A nanobody against a retroviral aspartyl protease from Chamaesiphon

The nanobody covered a surface of the protease built mostly from loops, with a few strand and helix residues alongside. An exposed tryptophan lay in one loop, and a run of polar residues and a phenylalanine lay in another. The structures and outcomes described here were computed, so they are plausible estimates rather than measurements.

Target sequence: MFHFKYVDLGAGLPPAPIVMLTVYPPEWERATTGELCYSCTAFLDTGSDCTLLPLEAISVLNLTTFKANAAIVGVGGGQMQGLGCYVDLGIGTRHFAAIRAYACGLENLNGHAIIGRDVLNQCLVEFDGLVGEVRL

Starting nanobody: EVQLVESGGGLVQTGGSLRLSCTASGSLSNFLMMGWYRQVPGTQYELVAGISDSGSIFYEDSVKGRFTISRDNAKNTLYLQMNSLKPEDTGMYYCAGRLKKKTLLSWGQGTQVTVSS

The two are predicted to dock like this:
């Protein structure tokens, strides 16, 4: 069980379940050497069907991409122009293999990746607002 | 521009087999990875099986043990052997490849696979 404190967003907003996310190429795309990874912060968002990553992850990890074929529900109120990719994800001690994610520009991701139900439904997640922490 | 042309789709009964082929207009050595994607119209593409230039192979959980990806570099052809087919395997199957200088996949035109109950 790994704990993350809720993050204070300021401006009178309630603290949020933002965690450290590590993104890896999927196993079949990993280079021979290196522990190549991309680290960012991420919202744990039960309201999102899918996981959204910063476009920077694609170039840093040299990920294979594909065009999104179905309409992607926009983050921040607009339709998102996204690239599909497969990744592995690390959150605390948890590892999630072969996640089909969508990468989009930082202007569409208020500075954080979004971890959707595609990932959250694979484990028990405790959102504890009384002590301001999330556990998984 | 490299072209990918699929063949081998068709109608088959549950439990049957099909072998999909994908011929490239150039050497398969130009691809960092190749794979088969499938789609029911109006849905997202789903990676079914992939093979990298180093020989690493991926299978989606729902096809493991039933599908086999392979390549023949002499014929510039990628294959997908599909055994023990189920109605949920029905869809348009696309050959796709990532050229070494690019991140975006190149796609073939697709070949329809229909599995009747």
């Amino acid at each position: 069980m790994f704990h993350f404190k809720y993050v204070d967003l300021g401006a009178g907003l309630p603290p949020a379940p933002i965690v450290m996310l590590t993104v890896y190429p999927p196993e079949w795309e990993r280079a021979t050497t290196g522990e190549l990874c991309y680290s960012c912060t991420a919202f744990l968002d039960t309201g999102s069907d899918c996981t959204l990553l910063p476009l920077e992850a694609i170039s840093v990890l040299n990920l294979t991409t594909f065009k999104a074929n179905a309409a992607i529900v926009g983050v921040g109120g607009g339709q998102m122009q996204g690239l599909g990719c497969y990744v592995d994800l690390g959150i605390g001690t948890r590892h999630f293999a072969a996640i089909r994610a969508y990468a989009c520009g930082l202007e569409n991701l208020n500075g954080h990746a979004i971890i959707g139900r595609d990932v959250l439904n694979q484990c028990l997640v405790e959102f504890d607002g009384l002590v301001g922490e999330v556990r998984l | 521009e490299v072209q990918l042309v699929e063949s081998g789709g068709g109608l088959v009964q549950t439990g049957g087999s099909l072998r999909l082929s994908c011929t490239a207009s150039g050497s398969l050595s130009n691809f960092l990875m190749m794979g088969w994607y499938r789609q029911v119209p109006g849905t997202q593409y789903e990676l079914v099986a992939g093979i990298s230039d180093s020989g690493s192979i991926f299978y989606e959980d729902s096809v493991k043990g039933r599908f086999t990806i392979s390549r023949d570099n002499a014929k510039n052809t990628l294959y997908l052997q599909m055994n023990s087919l189920k109605p949920e395997d029905t869809g348009m199957y696309y050959c796709a490849g990532r050229l070494k200088k690019k991140t975006l996949l190149s796609w073939g035109q697709g070949t329809q696979v229909t599995v009747s109950s």

Residues are numbered sequentially along each chain, not by an antibody scheme. At the start, the binder's CDR2 lay against target W28, while its CDR3 followed the target loop from N62 to K67. The binder's framework also took part, with Y37 and W107 against target F66, L47 against target W28 and Y86, and Q44 reaching target N69, R100 and Y102.

Trial 1. Carrying F58->Y, the binder was predicted to attach more firmly than the starting design. This CDR2 residue rested against target W28 and A98 both before and after the mutation. Tyrosine kept the aromatic ring, a natural partner for tryptophan, and added a hydroxyl. No new hydrogen bond appeared, so the contacts did not explain the gain. This variant became the running best.

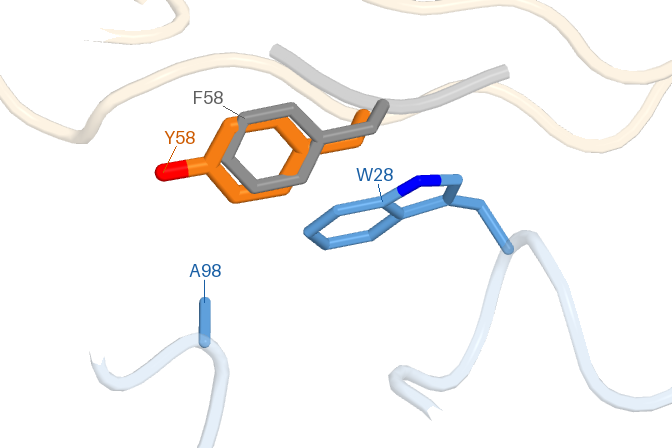
F58->Y beside target W28 and A98, with the old side chain in gray, the new one in orange and target residues in blue. In every panel, a dashed line is a polar contact in that particular model; the text counts only contacts that most of the models share.

Trial 2. The modelled interface for S52->D + D53->E was far worse than that of the running best. These CDR2 residues had only grazed target W28 and T32, respectively, and the variant could not be placed reliably on the target. Adding negative charge near target E27 and E29 may have been unfavorable, but the two mutations could not be judged separately. Neither was kept.

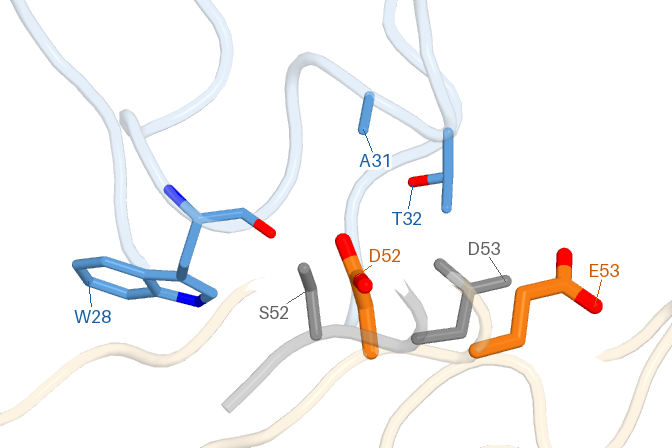
S52->D + D53->E near target W28, A31 and T32.

Trial 3. Predicted binding by the S54->D + S56->R variant surpassed that of the running best. In CDR2, position 54 only brushed target A31 with either side chain. S56 had leaned on target W28, and arginine kept that contact, reached target A31 and formed a hydrogen bond to the backbone of target E27. Elsewhere, binder Y45 met target F66, while binder Q44 lost its hydrogen bond to target Y102. A long, positive side chain plausibly suited a loop with a tryptophan between two glutamates, though the aspartate may also have contributed. Both mutations were carried forward.

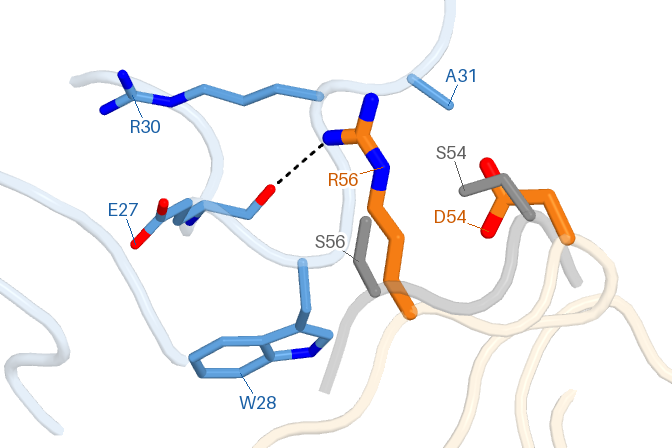
S54->D + S56->R with target E27, W28, R30 and A31.

Trial 4. When L105->T was introduced into the running best, predicted binding declined steeply. This CDR3 leucine had lain across target T64, T65 and F66, with a main-chain hydrogen bond to T65. The threonine variant had no dependable binding pose. With the rest of CDR3 unchanged, the shorter, more polar side chain apparently could not make up for the lost packing. The mutation was set aside.

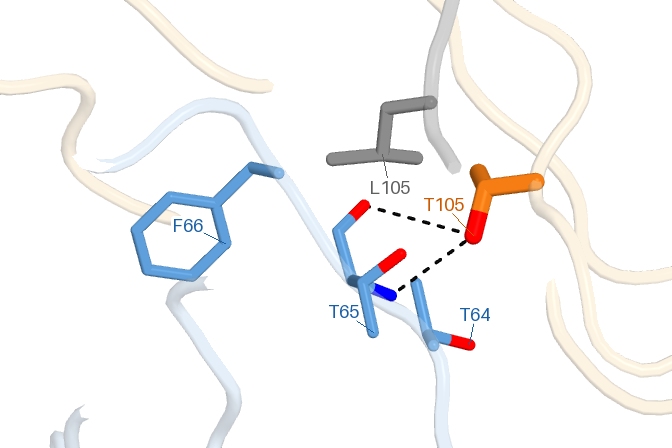
L105->T against target T64, T65 and F66.

Trial 5. The binder with S52->K was predicted to be a comparable hit to the running best. Serine had scarcely reached target W28, whereas lysine extended from CDR2 to lie against target E29, though without a salt bridge. Binder R56 gained a hydrogen bond to the backbone of target R30 and lost contact with target A31. This edge of the interface seemed to accept a positive charge without rewarding it, and S52 stayed.

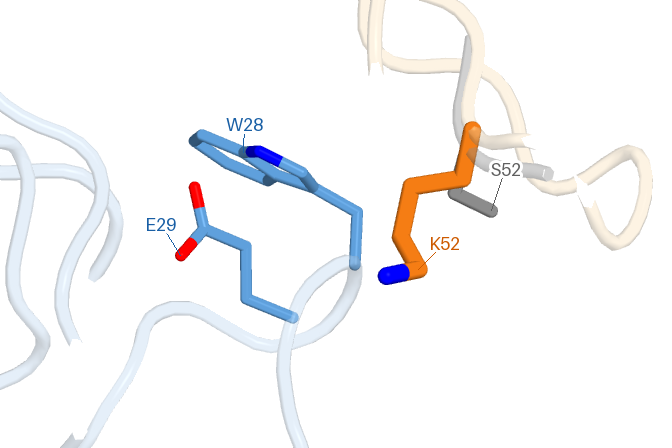
S52->K next to target W28 and E29.

Trial 6. Carrying M33->R + R98->N, the binder was expected to attach far less firmly. M33, in CDR1, had made only glancing contact with target W28. R98, in CDR3, had hydrogen-bonded to target N62, including its backbone, and to target T64, against which it also packed. The variant's position on the target was uncertain. Asparagine was probably too short to reproduce that network, although the new arginine at 33 could also have interfered. The pair was dropped.

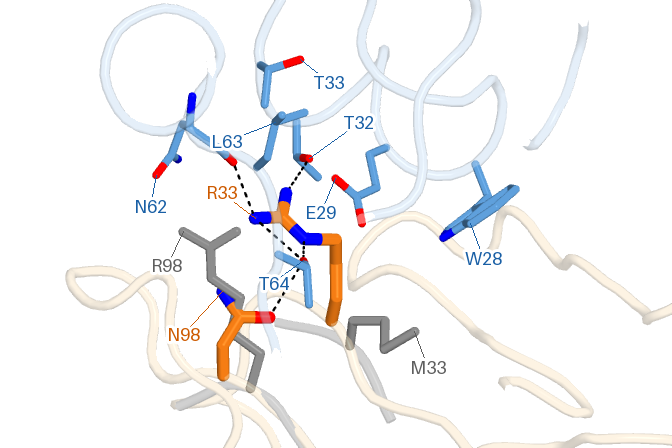
M33->R + R98->N among target W28, E29, T32, T33, N62, L63 and T64.

Trial 7. The computed interface for Y58->M was worse than that of the running best. Methionine still touched target W28 but no longer reached target A98. Binder Y45 also lost target F66, and a salt bridge gained between binder R98 and target E29 did not compensate. A flexible hydrophobic chain seemed a poorer fit here than a flat ring spanning both target residues. Tyrosine was retained.

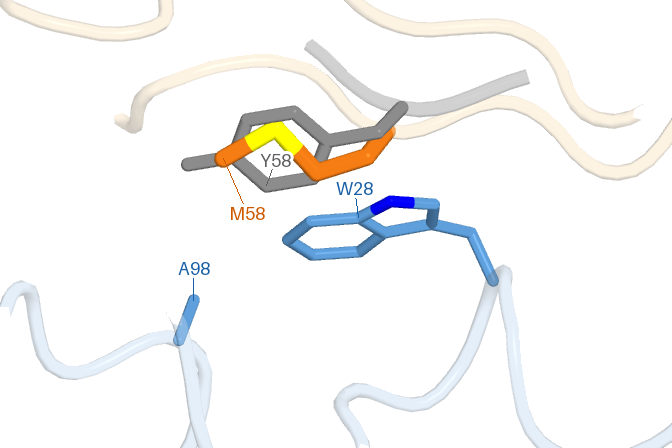
Y58->M beside target W28 and A98.

Trial 8. Predicted binding by the R98->T + T103->F variant trailed that of the running best by a wide margin. Both positions lay in CDR3, where R98 had bonded to target N62 and T64, and T103 had used its backbone to bond to target T65. No convincing complex emerged. Threonine lacked the reach of arginine, and the bulky phenylalanine might have disturbed the backbone pairing, but either could have been responsible. Neither was adopted.

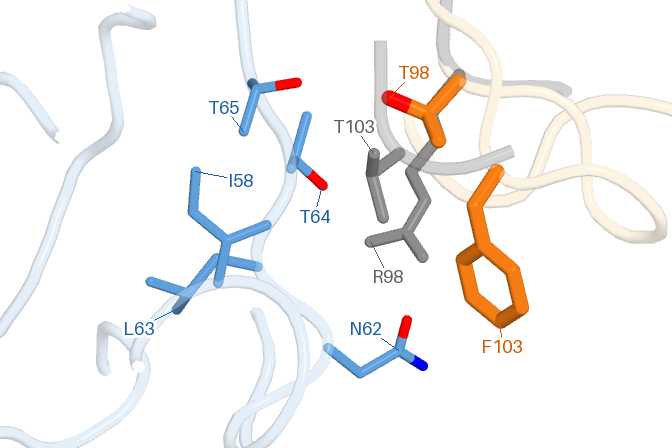
R98->T + T103->F, superimposed on the earlier design's pose, with target I58, N62, L63, T64 and T65.

Trial 9. When R98->V was introduced into the running best, modelled binding fell sharply. Valine had no side-chain donors to offer target N62 and T64, and the binder again lacked a reliable pose. This single mutation showed that replacing the arginine could be enough for a large predicted loss, which made it a likely contributor in trials 6 and 8. The site appeared to need a long hydrogen-bond donor, and R98 stayed.

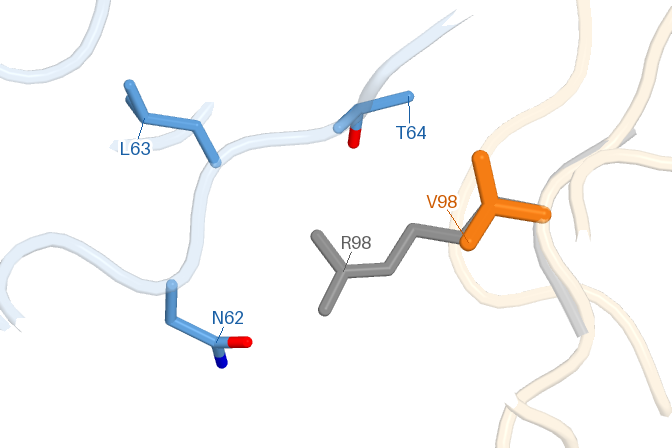
R98->V, overlaid on the earlier design's pose, near target N62, L63 and T64.

Trial 10. The binder with R56->S + Y58->R was predicted to be a much weaker hit than the running best. The mutations removed the CDR2 side chains that had contacted target E27, W28, A31 and A98, and the variant could not be docked with any certainty. Serine at 56 had been compatible with a pose in the earliest designs, so suspicion fell more on the loss of the ring at 58, though this was not isolated. Both were discarded.

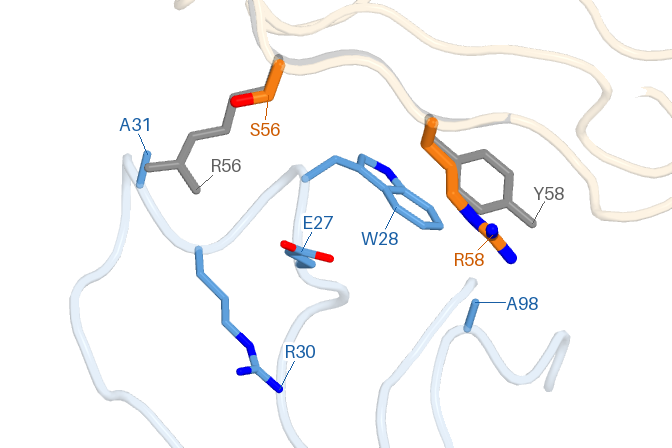
R56->S + Y58->R with target E27, W28, R30, A31 and A98.

Trial 11. Carrying R56->N + Y58->R, the binder was predicted to hold the target far less firmly. Asparagine only skimmed target W28, giving up the bond to the target E27 backbone and the contact with target A31. Arginine at 58 lay against target W28 but, like methionine, missed target A98. Binder Q44 regained its hydrogen bond to target Y102. Moving the arginine two places along CDR2 apparently did not replace the original pair, which was kept.

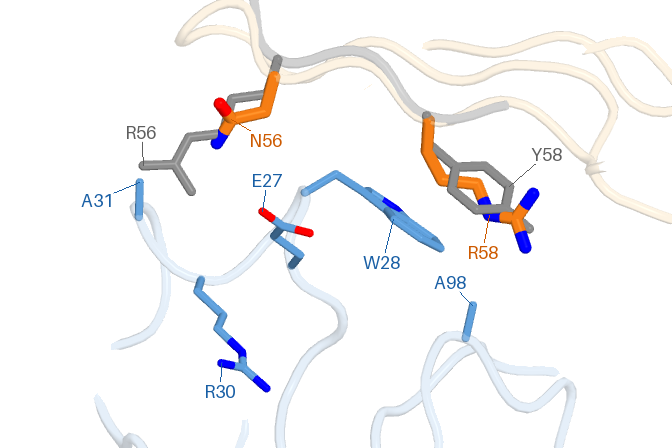
R56->N + Y58->R with target E27, W28, R30, A31 and A98.

Trial 12. The modelled interface for L99->P + L105->T was better than that of the running best. Position 99 in CDR3 made no consistent target contact as either residue. T105 gave up the leucine's packing but kept the main-chain bond to target T65 and added another hydrogen bond to that residue's backbone. Binder T103 now also rested on target L63. Since L105->T alone had fared badly in the same background, the proline changed the result, perhaps by holding CDR3 in a shape that suited threonine. Proline alone was never tested. Both mutations entered the running best.

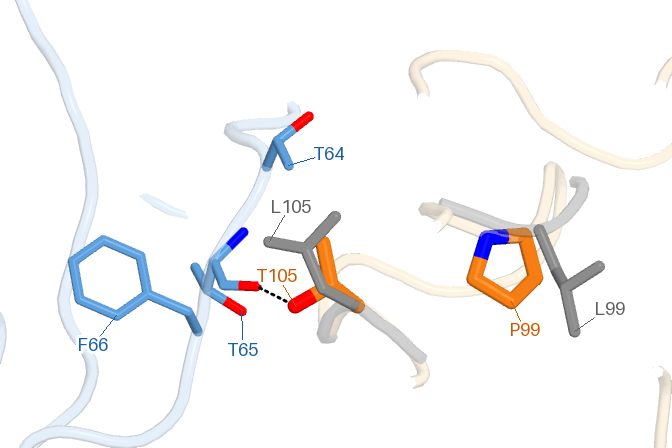
L99->P + L105->T near target T64, T65 and F66.

Trial 13. Computed binding by the R56->K + Y58->H variant fell far short of the running best. R56 had by now retained only its contact with target W28, while Y58 still spanned target W28 and A98. The variant had no well-defined pose. Lysine kept the charge but lacked the flat guanidinium group, and histidine offered a smaller, more polar ring. Either might have covered the tryptophan less well, and neither was kept.

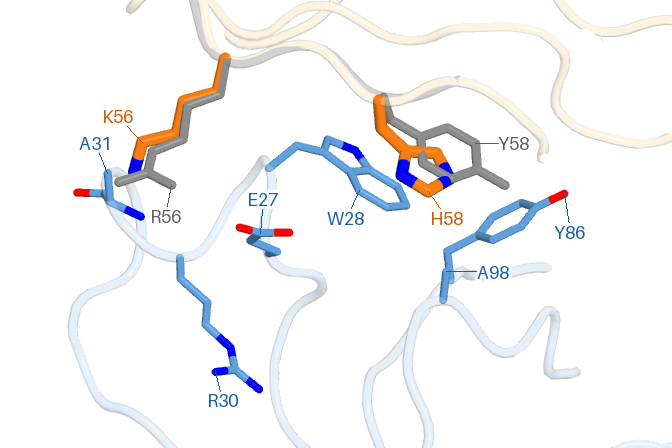
R56->K + Y58->H, placed on the earlier design's pose, with target E27, W28, R30, A31, Y86 and A98.

Trial 14. When M33->V + L104->N was introduced into the running best, predicted binding dropped greatly. Binder M33 had lightly touched target W28, E29 and T64. L104, in CDR3, had packed against target F66 and bonded through its backbone to target T65. The resulting pose was unreliable. A polar asparagine was presumably a poor neighbor for the phenylalanine, but the shorter side chain at 33 could have mattered too. The running best was unchanged.

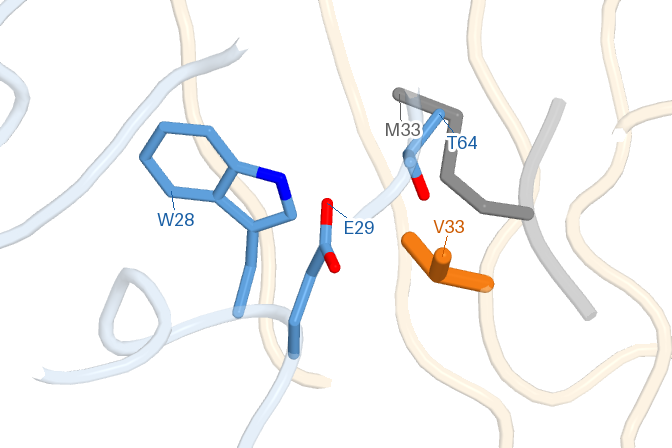
M33->V near target W28, E29 and T64.

Trial 15. The binder with D54->H + Y58->I was expected to be a far weaker hit than the running best. D54 had been marginal to the interface at target A31, whereas Y58 had covered target W28 and A98. No trustworthy placement was found. Loss of the aromatic ring was the likelier cause, in line with trial 7, although the histidine could not be excluded. Both mutations were dropped.

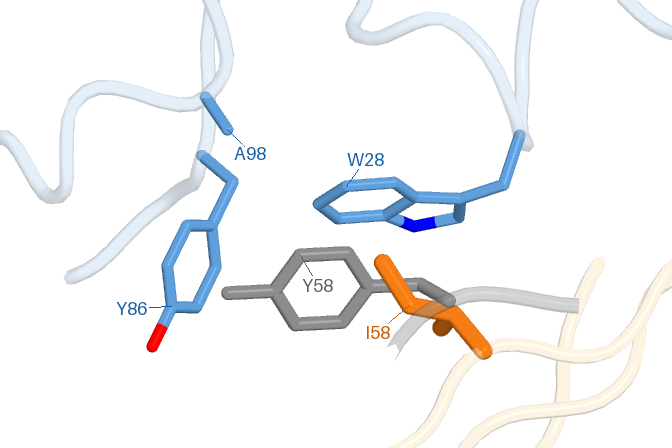
Y58->I beside target W28, Y86 and A98.

The best design overall came from trial 12 and carried S54->D + S56->R + F58->Y + L99->P + L105->T. It was predicted to bind far better than the starting nanobody, and its interface was modelled with confidence.

Final sequence: EVQLVESGGGLVQTGGSLRLSCTASGSLSNFLMMGWYRQVPGTQYELVAGISDDGRIYYEDSVKGRFTISRDNAKNTLYLQMNSLKPEDTGMYYCAGRPKKKTLTSWGQGTQVTVSS

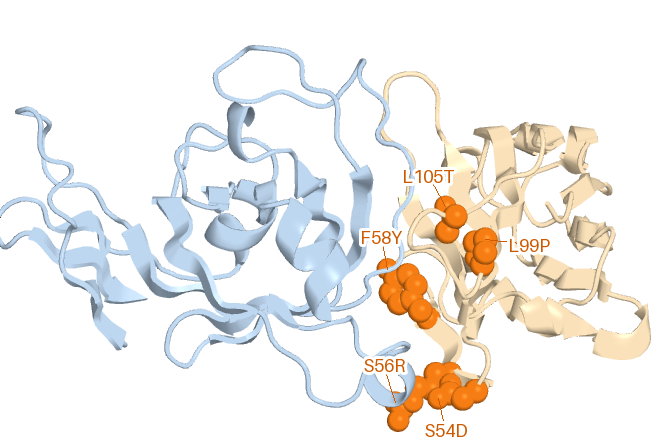
The final complex, with the target in pale blue, the binder in pale orange and side chains that differ from the start as orange spheres.

Around target W28, the predictions favored a large aromatic residue at binder position 58, best tyrosine, that also reached target A98. They favored arginine beside it at 56, although that gain came together with D54. Binder L47 added hydrophobic packing against target W28 and Y86.

Along the target loop from N62 to F66, they favored binder R98 as a long donor to N62 and T64, with the backbone of binder residues 103 to 105 bonded to T65. Threonine at 105 was favored only with proline at 99. Target F66 was covered by the hydrophobic binder residues Y37, Y45, L104 and W107, and binder E46 formed a salt bridge with target R100, although the framework contacts were never tested by mutation.

The clearest things to avoid, by these predictions, were a short side chain at binder position 98, loss of the large ring at 58, and threonine at 105 on its own. Acidic substitutions at 52 and 53 and a polar residue at 104 also looked unfavorable, but that evidence came only from paired mutations.